# Mutating a minibinder against a mycobacterial SCP domain

The target is a bacterial SCP orthologue domain-containing protein from Mycobacteriales, and the sequence used here may be a single domain of it.

Target sequence: MASRRSADPAKTLEAVSAVADWLRDPQRESPARAQLAEAVRLTARTLAAVAPGASVEVRVPPFVAVQCISGPKHTRGTPPNVVETDARTWLLLATGLLDIADAGASVQMSGSRAAEVAHWLPVVRIDP

Starting minibinder, 82 residues: SSLKERMREYLTDSLEDYIPAKEIDKIASDLAEEVEAKGGNVSEEELQKLFRKVMRENGYIGVTDYFLDAVAKYVYEQVFLQ

This is the structural model for those sequences.
Amino acid sequence: MASRRSADPAKTLEAVSAVADWLRDPQRESPARAQLAEAVRLTARTLAAVAPGASVEVRVPPFVAVQCISGPKHTRGTPPNVVETDARTWLLLATGLLDIADAGASVQMSGSRAAEVAHWLPVVRIDP
Amino acid sequence: SSLKERMREYLTDSLEDYIPAKEIDKIASDLAEEVEAKGGNVSEEELQKLFRKVMRENGYIGVTDYFLDAVAKYVYEQVFLQ
């Protein structure tokens, strides 16, 4: 086990809590880039840790991309199973403030297994 | 630090959970070589095009231009805009 930012639940909750008011109300002041990046990376790493594998890629540009969910690893030159979102949408999904079924066009999914990510969300809970 | 090492730092920020460190090092080396071939300074758009090229040459052909352009923009801002 490496030094484990993604494996530290207290640090993940702290990072998400630092941006939670903005998640609940986007008219609030936007978080600093470093706060946003930390929350996004720690929650994505938590997903990869609770659902380890290489079958689905979750991408939150430019902050992070992770692989998750068991099954055949994506090889170069083949279409991956992909979930791609902006940072705020990802954090809403990761915290349970938004159900993936309600995300609409805010989440881009491709590949037959991409929707399986919903099984593993949220990865951290905060109050609405 | 060298152009390659600065690029590796910021590419790692975006990609370390997706791409093995050895491959990030190669991508950073290839990207730095492309930038140096253009005289050591590029625009954001030029860096985005070079990054797409380098990623495809390293076998990452299924990654969207949207994702690649966002990563290249970040690298540009950190390396060239300081």

The target site includes strand residues E57, R59, F63 to Q67 and E84, the loop prolines P61 and P62, and the helical residues R33, R41 and R45. The binder meets it with the end of helix 1 and the following loop (D13 to Y18), and with helix 4 and the loop leading into it. All structures and binding outcomes here are computer predictions, not measurements.

## Trial 1: V63L

V63L is predicted to stabilize the complex relative to the starting design and is kept. In the loop before helix 4, valine only grazes target R59, whereas the longer leucine packs against it, probably using the aliphatic part of the arginine. Binder Y18 also picks up contact with target Q67.

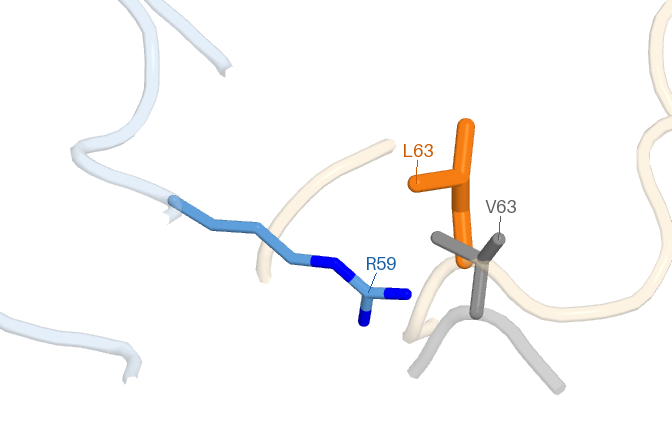
V63L near target R59, with the old side chain in gray, the new one in orange and the target in blue. Each close-up shows one of several predicted models, with close polar atoms joined by dashes; the text follows the consensus of the predictions, so the two can differ.

## Trial 2: D17S

D17S brings a large predicted loss. The aspartate, in the loop after helix 1, forms a salt bridge with target R45 and lies against R45 and V64. With serine, the binder cannot be placed reliably, which suggests that a short, neutral side chain cannot replace this charge pair.

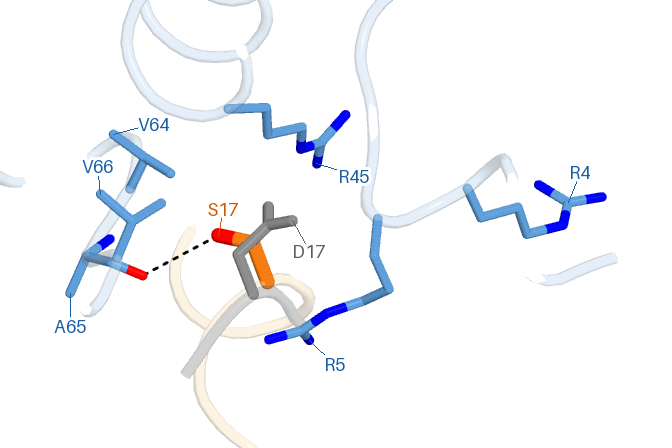
D17S with target R4, R5, R45 and V64 to V66.

## Trial 3: Y18V

Y18V leaves predicted stability about level with the best design so far. The loop tyrosine hydrogen-bonds to target E57 and rests on E57, A65 and Q67, while valine contacts A65 and V66. Elsewhere, binder E77 gains a salt bridge to target R33, but binder D17 and L63 lose their packing on target V64 and R59, respectively. These changes may cancel out, and the mutation is not adopted here.

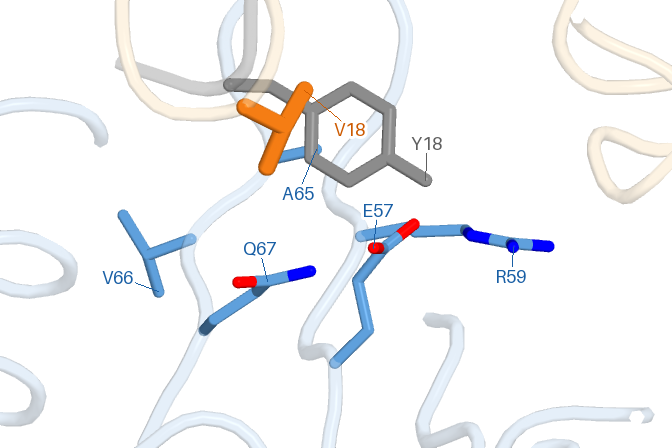
Y18V with target E57, R59 and A65 to Q67.

## Trial 4: L63Y

L63Y is predicted to destabilize the complex severely, so leucine stays. Where leucine fits against target R59, tyrosine yields no dependable bound structure. Its rigid ring may be too bulky for the space beside the arginine.

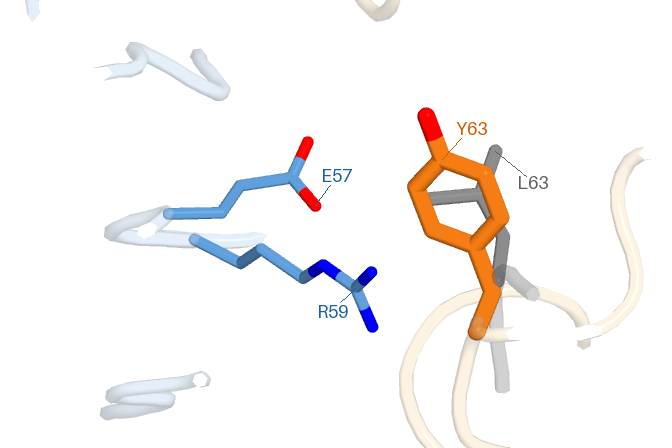
L63Y beside target E57 and R59.

## Trial 5: Y66N

The result of Y66N is a predicted loss. On helix 4, tyrosine lies against target P61, and asparagine trades that contact for a hydrogen bond to target E84. Aromatic rings pack well on proline, and the new polar contact apparently does not make up for that surface.

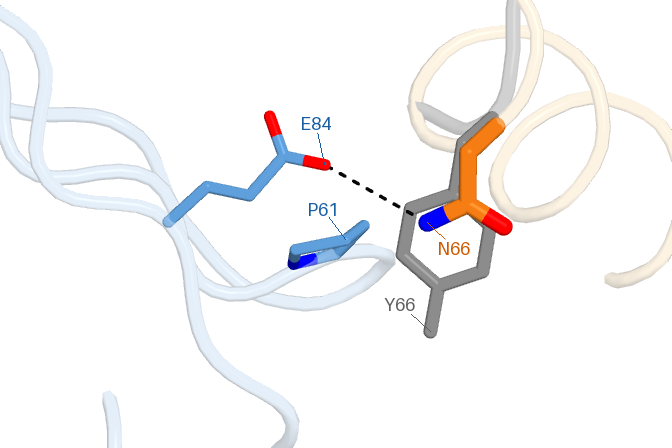
Y66N with target P61 and E84.

## Trial 6: Y18E

Y18E causes a large predicted loss. No reliable complex emerges once glutamate replaces the tyrosine that contacts target E57, A65 and Q67. Since valine is tolerated here, removing the ring is unlikely to be the whole cause. Placing a negative charge near E57 is a more plausible one.

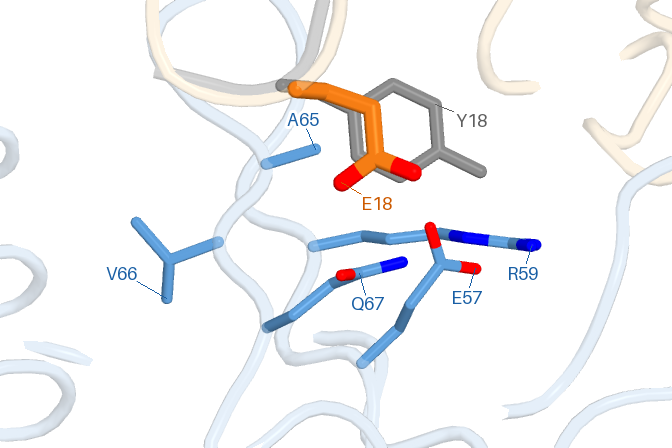
Y18E with target E57, R59 and A65 to Q67.

## Trial 7: F67W

F67W is predicted to destabilize the complex strongly. From helix 4, phenylalanine nestles against target R59, P61 and A65, but with tryptophan the binding arrangement becomes uncertain. Both residues are aromatic, so the size or shape of the indole is the likely problem.

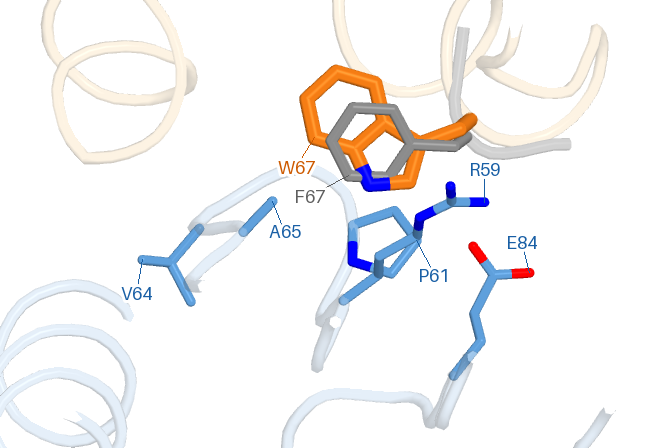
F67W among target R59, P61, V64, A65 and E84.

## Trial 8: Y66R

With Y66R, the predicted loss is large. The ring that covers target P61 is gone, and no trustworthy structure shows where the arginine goes. Together with Y66N, this points to a preference for a ring, and positive charge may add a penalty at this arginine-rich site. The best design so far still carries only V63L.

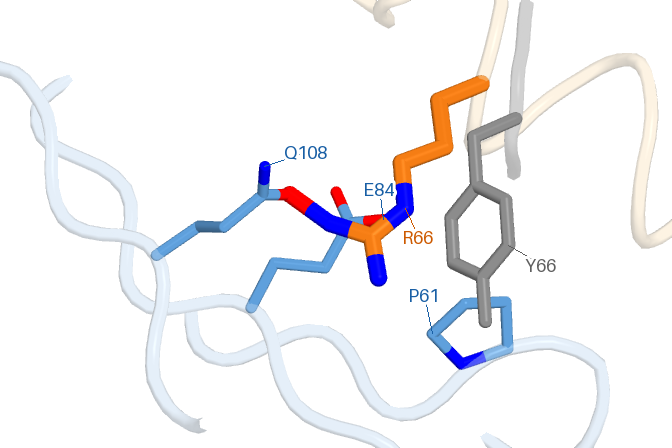
Y66R with target P61, E84 and Q108.

## Trial 9: Y18V+V71L

Y18V+V71L gives a large predicted gain, and both mutations are carried forward. Binder V18 gives up the tyrosine's contacts with target E57 and lies along A65, V66 and Q67. On helix 4, V71 packs against target P62, whereas L71 only brushes it.

Binder S14 gains a backbone-to-backbone hydrogen bond with target A65, binder D13 a backbone hydrogen bond to target R45, and binder Y74 packing against target F63. Binder D17 loses contact with target V64.

Y18V alone is neutral in trial 3, so V71L makes the difference in this pairing, though whether it would help without Y18V is untested. Given how little it touches the target, leucine may act by adjusting how the binder's helices sit.

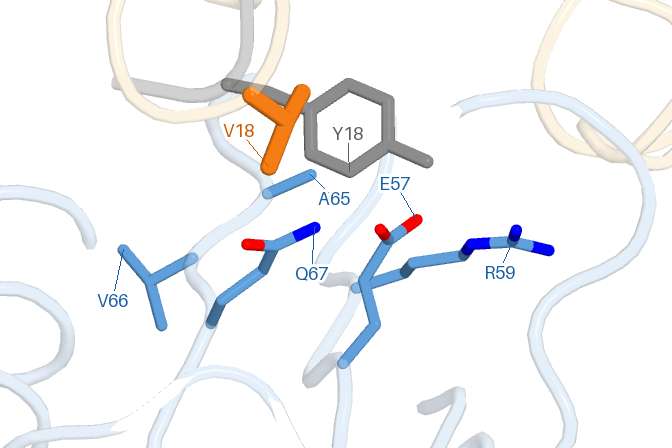
Y18V, one mutation of the pair, with target E57, R59 and A65 to Q67.

## Trial 10: E33A

E33A makes no appreciable difference to the prediction and is set aside. Binder position 33 is on helix 2, where neither glutamate nor alanine keeps a lasting contact with the target.

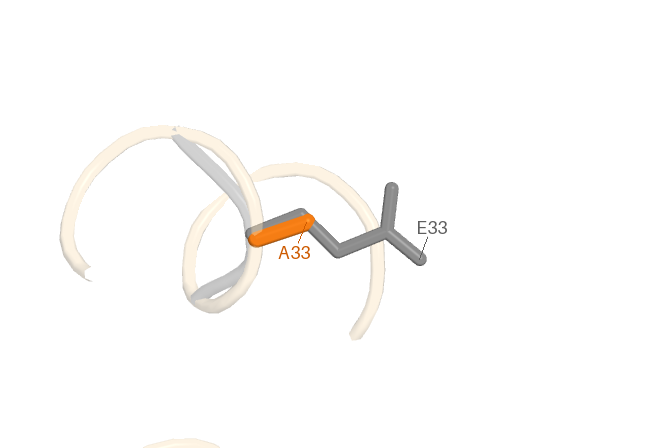
E33A on the binder, with no target residue near enough to draw.

## Trial 11: E16R

Predicted stability is about unchanged by E16R, and glutamate is retained. This loop residue forms a salt bridge with target R45, and arginine instead puts a like charge close to it. The contacts do not explain why the reversal is tolerated.

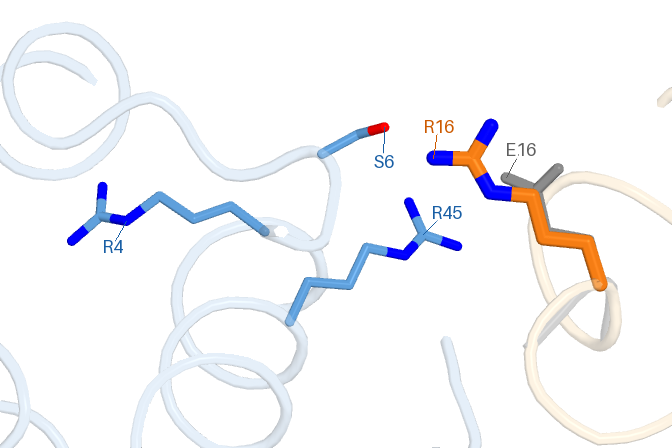
E16R with target R4, S6 and R45.

## Trial 12: Q78E

Q78E is predicted to stabilize the complex and joins the best design so far. Near the end of helix 4, glutamine hardly reaches target R33, while glutamate forms a salt bridge with it. The two side chains are similar in size, so the charge is probably what helps. Binder Y74 also gains a hydrogen bond to target R41.

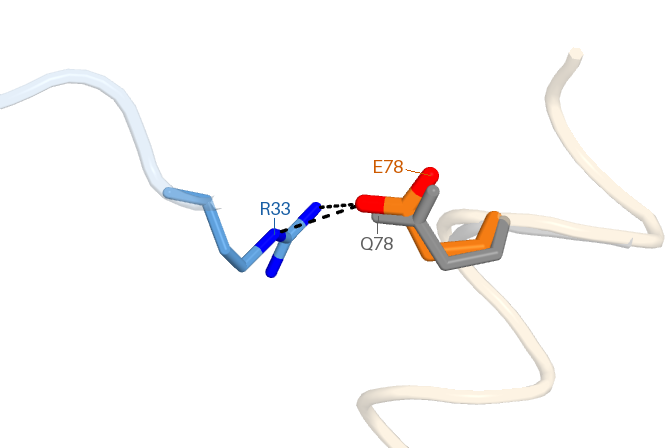
Q78E beside target R33.

## Trial 13: E78R

E78R produces a large predicted loss. The salt bridge to target R33 disappears, the arginine finds no stable partner, and binder Y74 loses its hydrogen bond to target R41. Glutamate outperforms both glutamine and arginine here, consistent with a position that responds to the positive charge of R33.

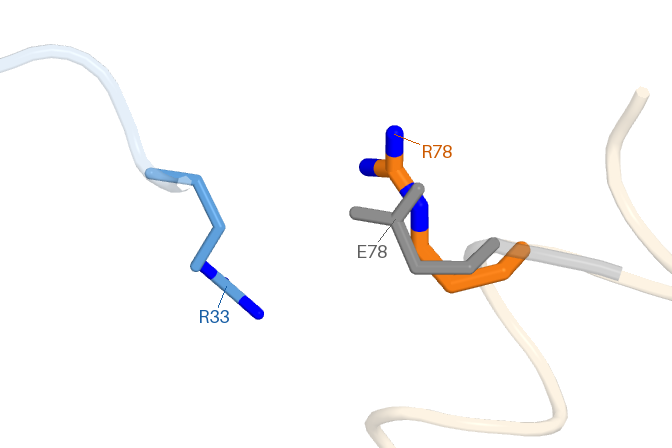
E78R beside target R33.

## Trial 14: Y74E

Y74E is predicted to destabilize the complex greatly. This helix 4 tyrosine contacts target R33, P62 and F63 and hydrogen-bonds to R41. Glutamate still touches R33 and P62, and adds a salt bridge to R33, but loses F63 and R41. Binder D13 also stops packing on target R41, and binder S14 loses its packing and hydrogen bond with target F63. A charge pair seems a poor exchange for a ring that supports this much of the interface.

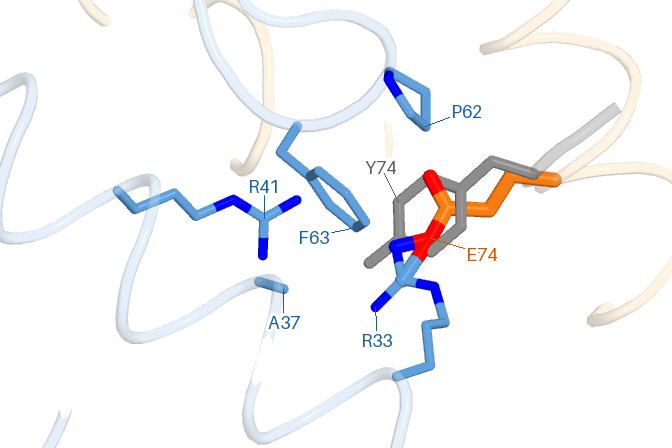
Y74E among target R33, A37, R41, P62 and F63.

## Trial 15: N58R

N58R gives neither a clear predicted gain nor a loss, so asparagine stays. Both residues make a backbone hydrogen bond from helix 3 to target R76, which may be why the side chain matters little.

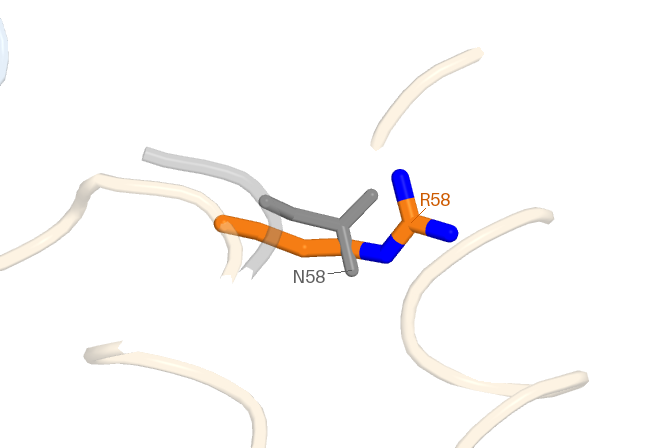
N58R on the binder, with no target residue drawn.

## Trial 16: L71I

L71I leads to a predicted loss. Isoleucine packs against target P62 more than leucine does, yet binder D13 loses its backbone hydrogen bond to target R45, and binder S14 loses its packing and hydrogen bond with target F63. Like the original valine, isoleucine is beta-branched, and that shape may seat helix 1 less well against the target.

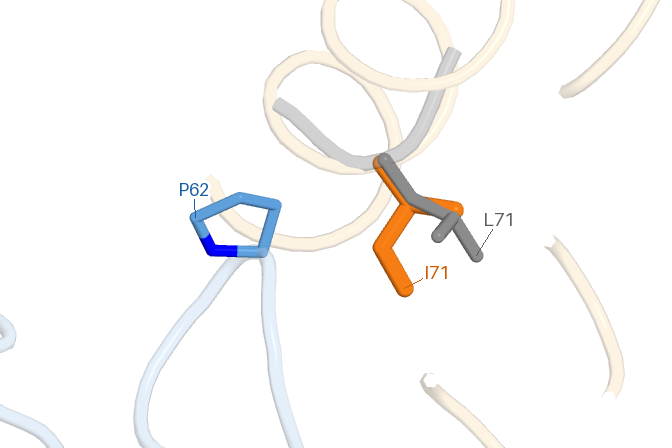
L71I beside target P62.

## Trial 17: L71R

L71R is predicted to destabilize the complex sharply. Although leucine only skims target P62, replacing it with arginine leaves no credible bound arrangement. A long, charged side chain probably disrupts nonpolar packing within the binder or at the interface.

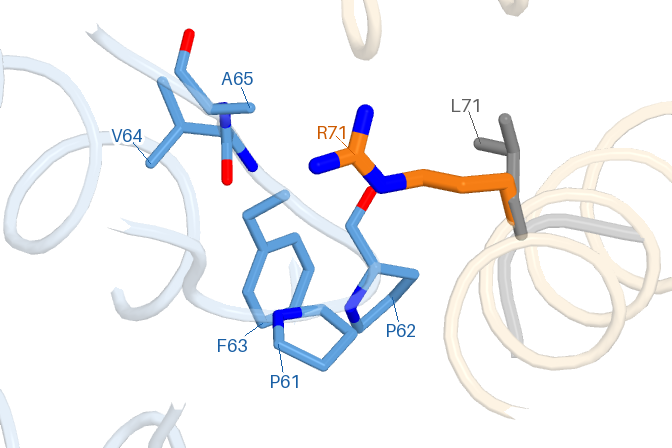
L71R laid onto the earlier design's pose, with target P61 to A65.

## Trial 18: Y74P

A large predicted loss follows Y74P, and tyrosine stays. Of the tyrosine's target partners, R33, R41, P62 and F63, proline keeps only R33. Binder F67 and A70 gain contact with target P62, but binder E77 and E78 lose their salt bridges to R33, and binder D13 its packing on R41. Besides removing the aromatic ring, proline lacks a backbone NH and may distort helix 4.

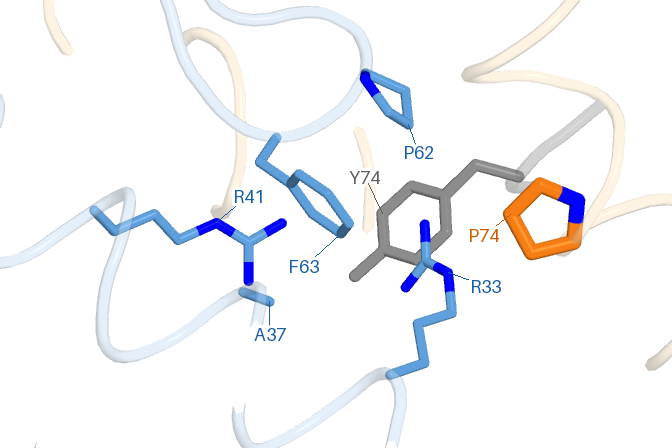
Y74P among target R33, A37, R41, P62 and F63.

## The final design

The best design overall comes from trial 12 and carries Y18V+V63L+V71L+Q78E. It shows a large predicted gain over the start, with a confidently modelled interface.

Final sequence: SSLKERMREYLTDSLEDVIPAKEIDKIASDLAEEVEAKGGNVSEEELQKLFRKVMRENGYIGLTDYFLDALAKYVYEEVFLQ

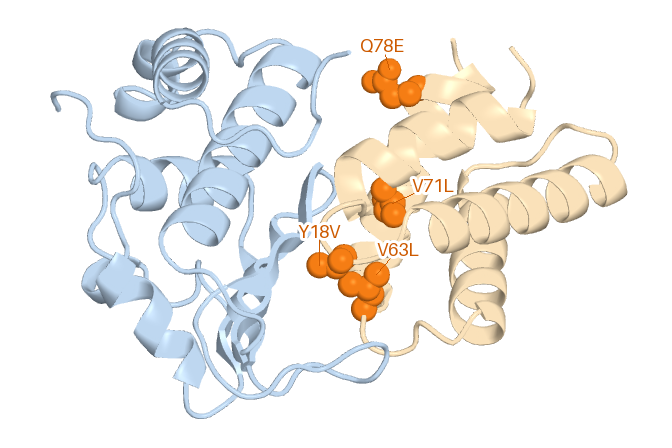
The final complex, with the target in pale blue, the binder in pale orange and side chains that differ from the start as orange spheres.

## What this target wants from a binder

The predictions favor aromatic rings on helix 4 around the target's proline loop: binder Y66 on target P61, binder F67 against target R59, P61, V64 and A65, and binder Y74 spanning target R33, R41, P62 and F63. They also favor leucine at binder position 63, against target R59, and leucine at 71 combined with valine at 18, which lies along the target's A65 to Q67 strand.

Acidic side chains are preferred at binder positions 17 and 78, facing target R45 and R33. Not every salt bridge matters equally, since binder position 16 tolerates charge reversal. Binder positions 33 and 58 are also indifferent to the mutations tried.

In the binder, the predictions argue against larger rings at 63 or 67, arginine at 66, 71 or 78, serine at 17, glutamate at 18 and beta-branching at 71. They also disfavor proline at 74, and giving up the tyrosine at 66 or 74 for a new polar contact.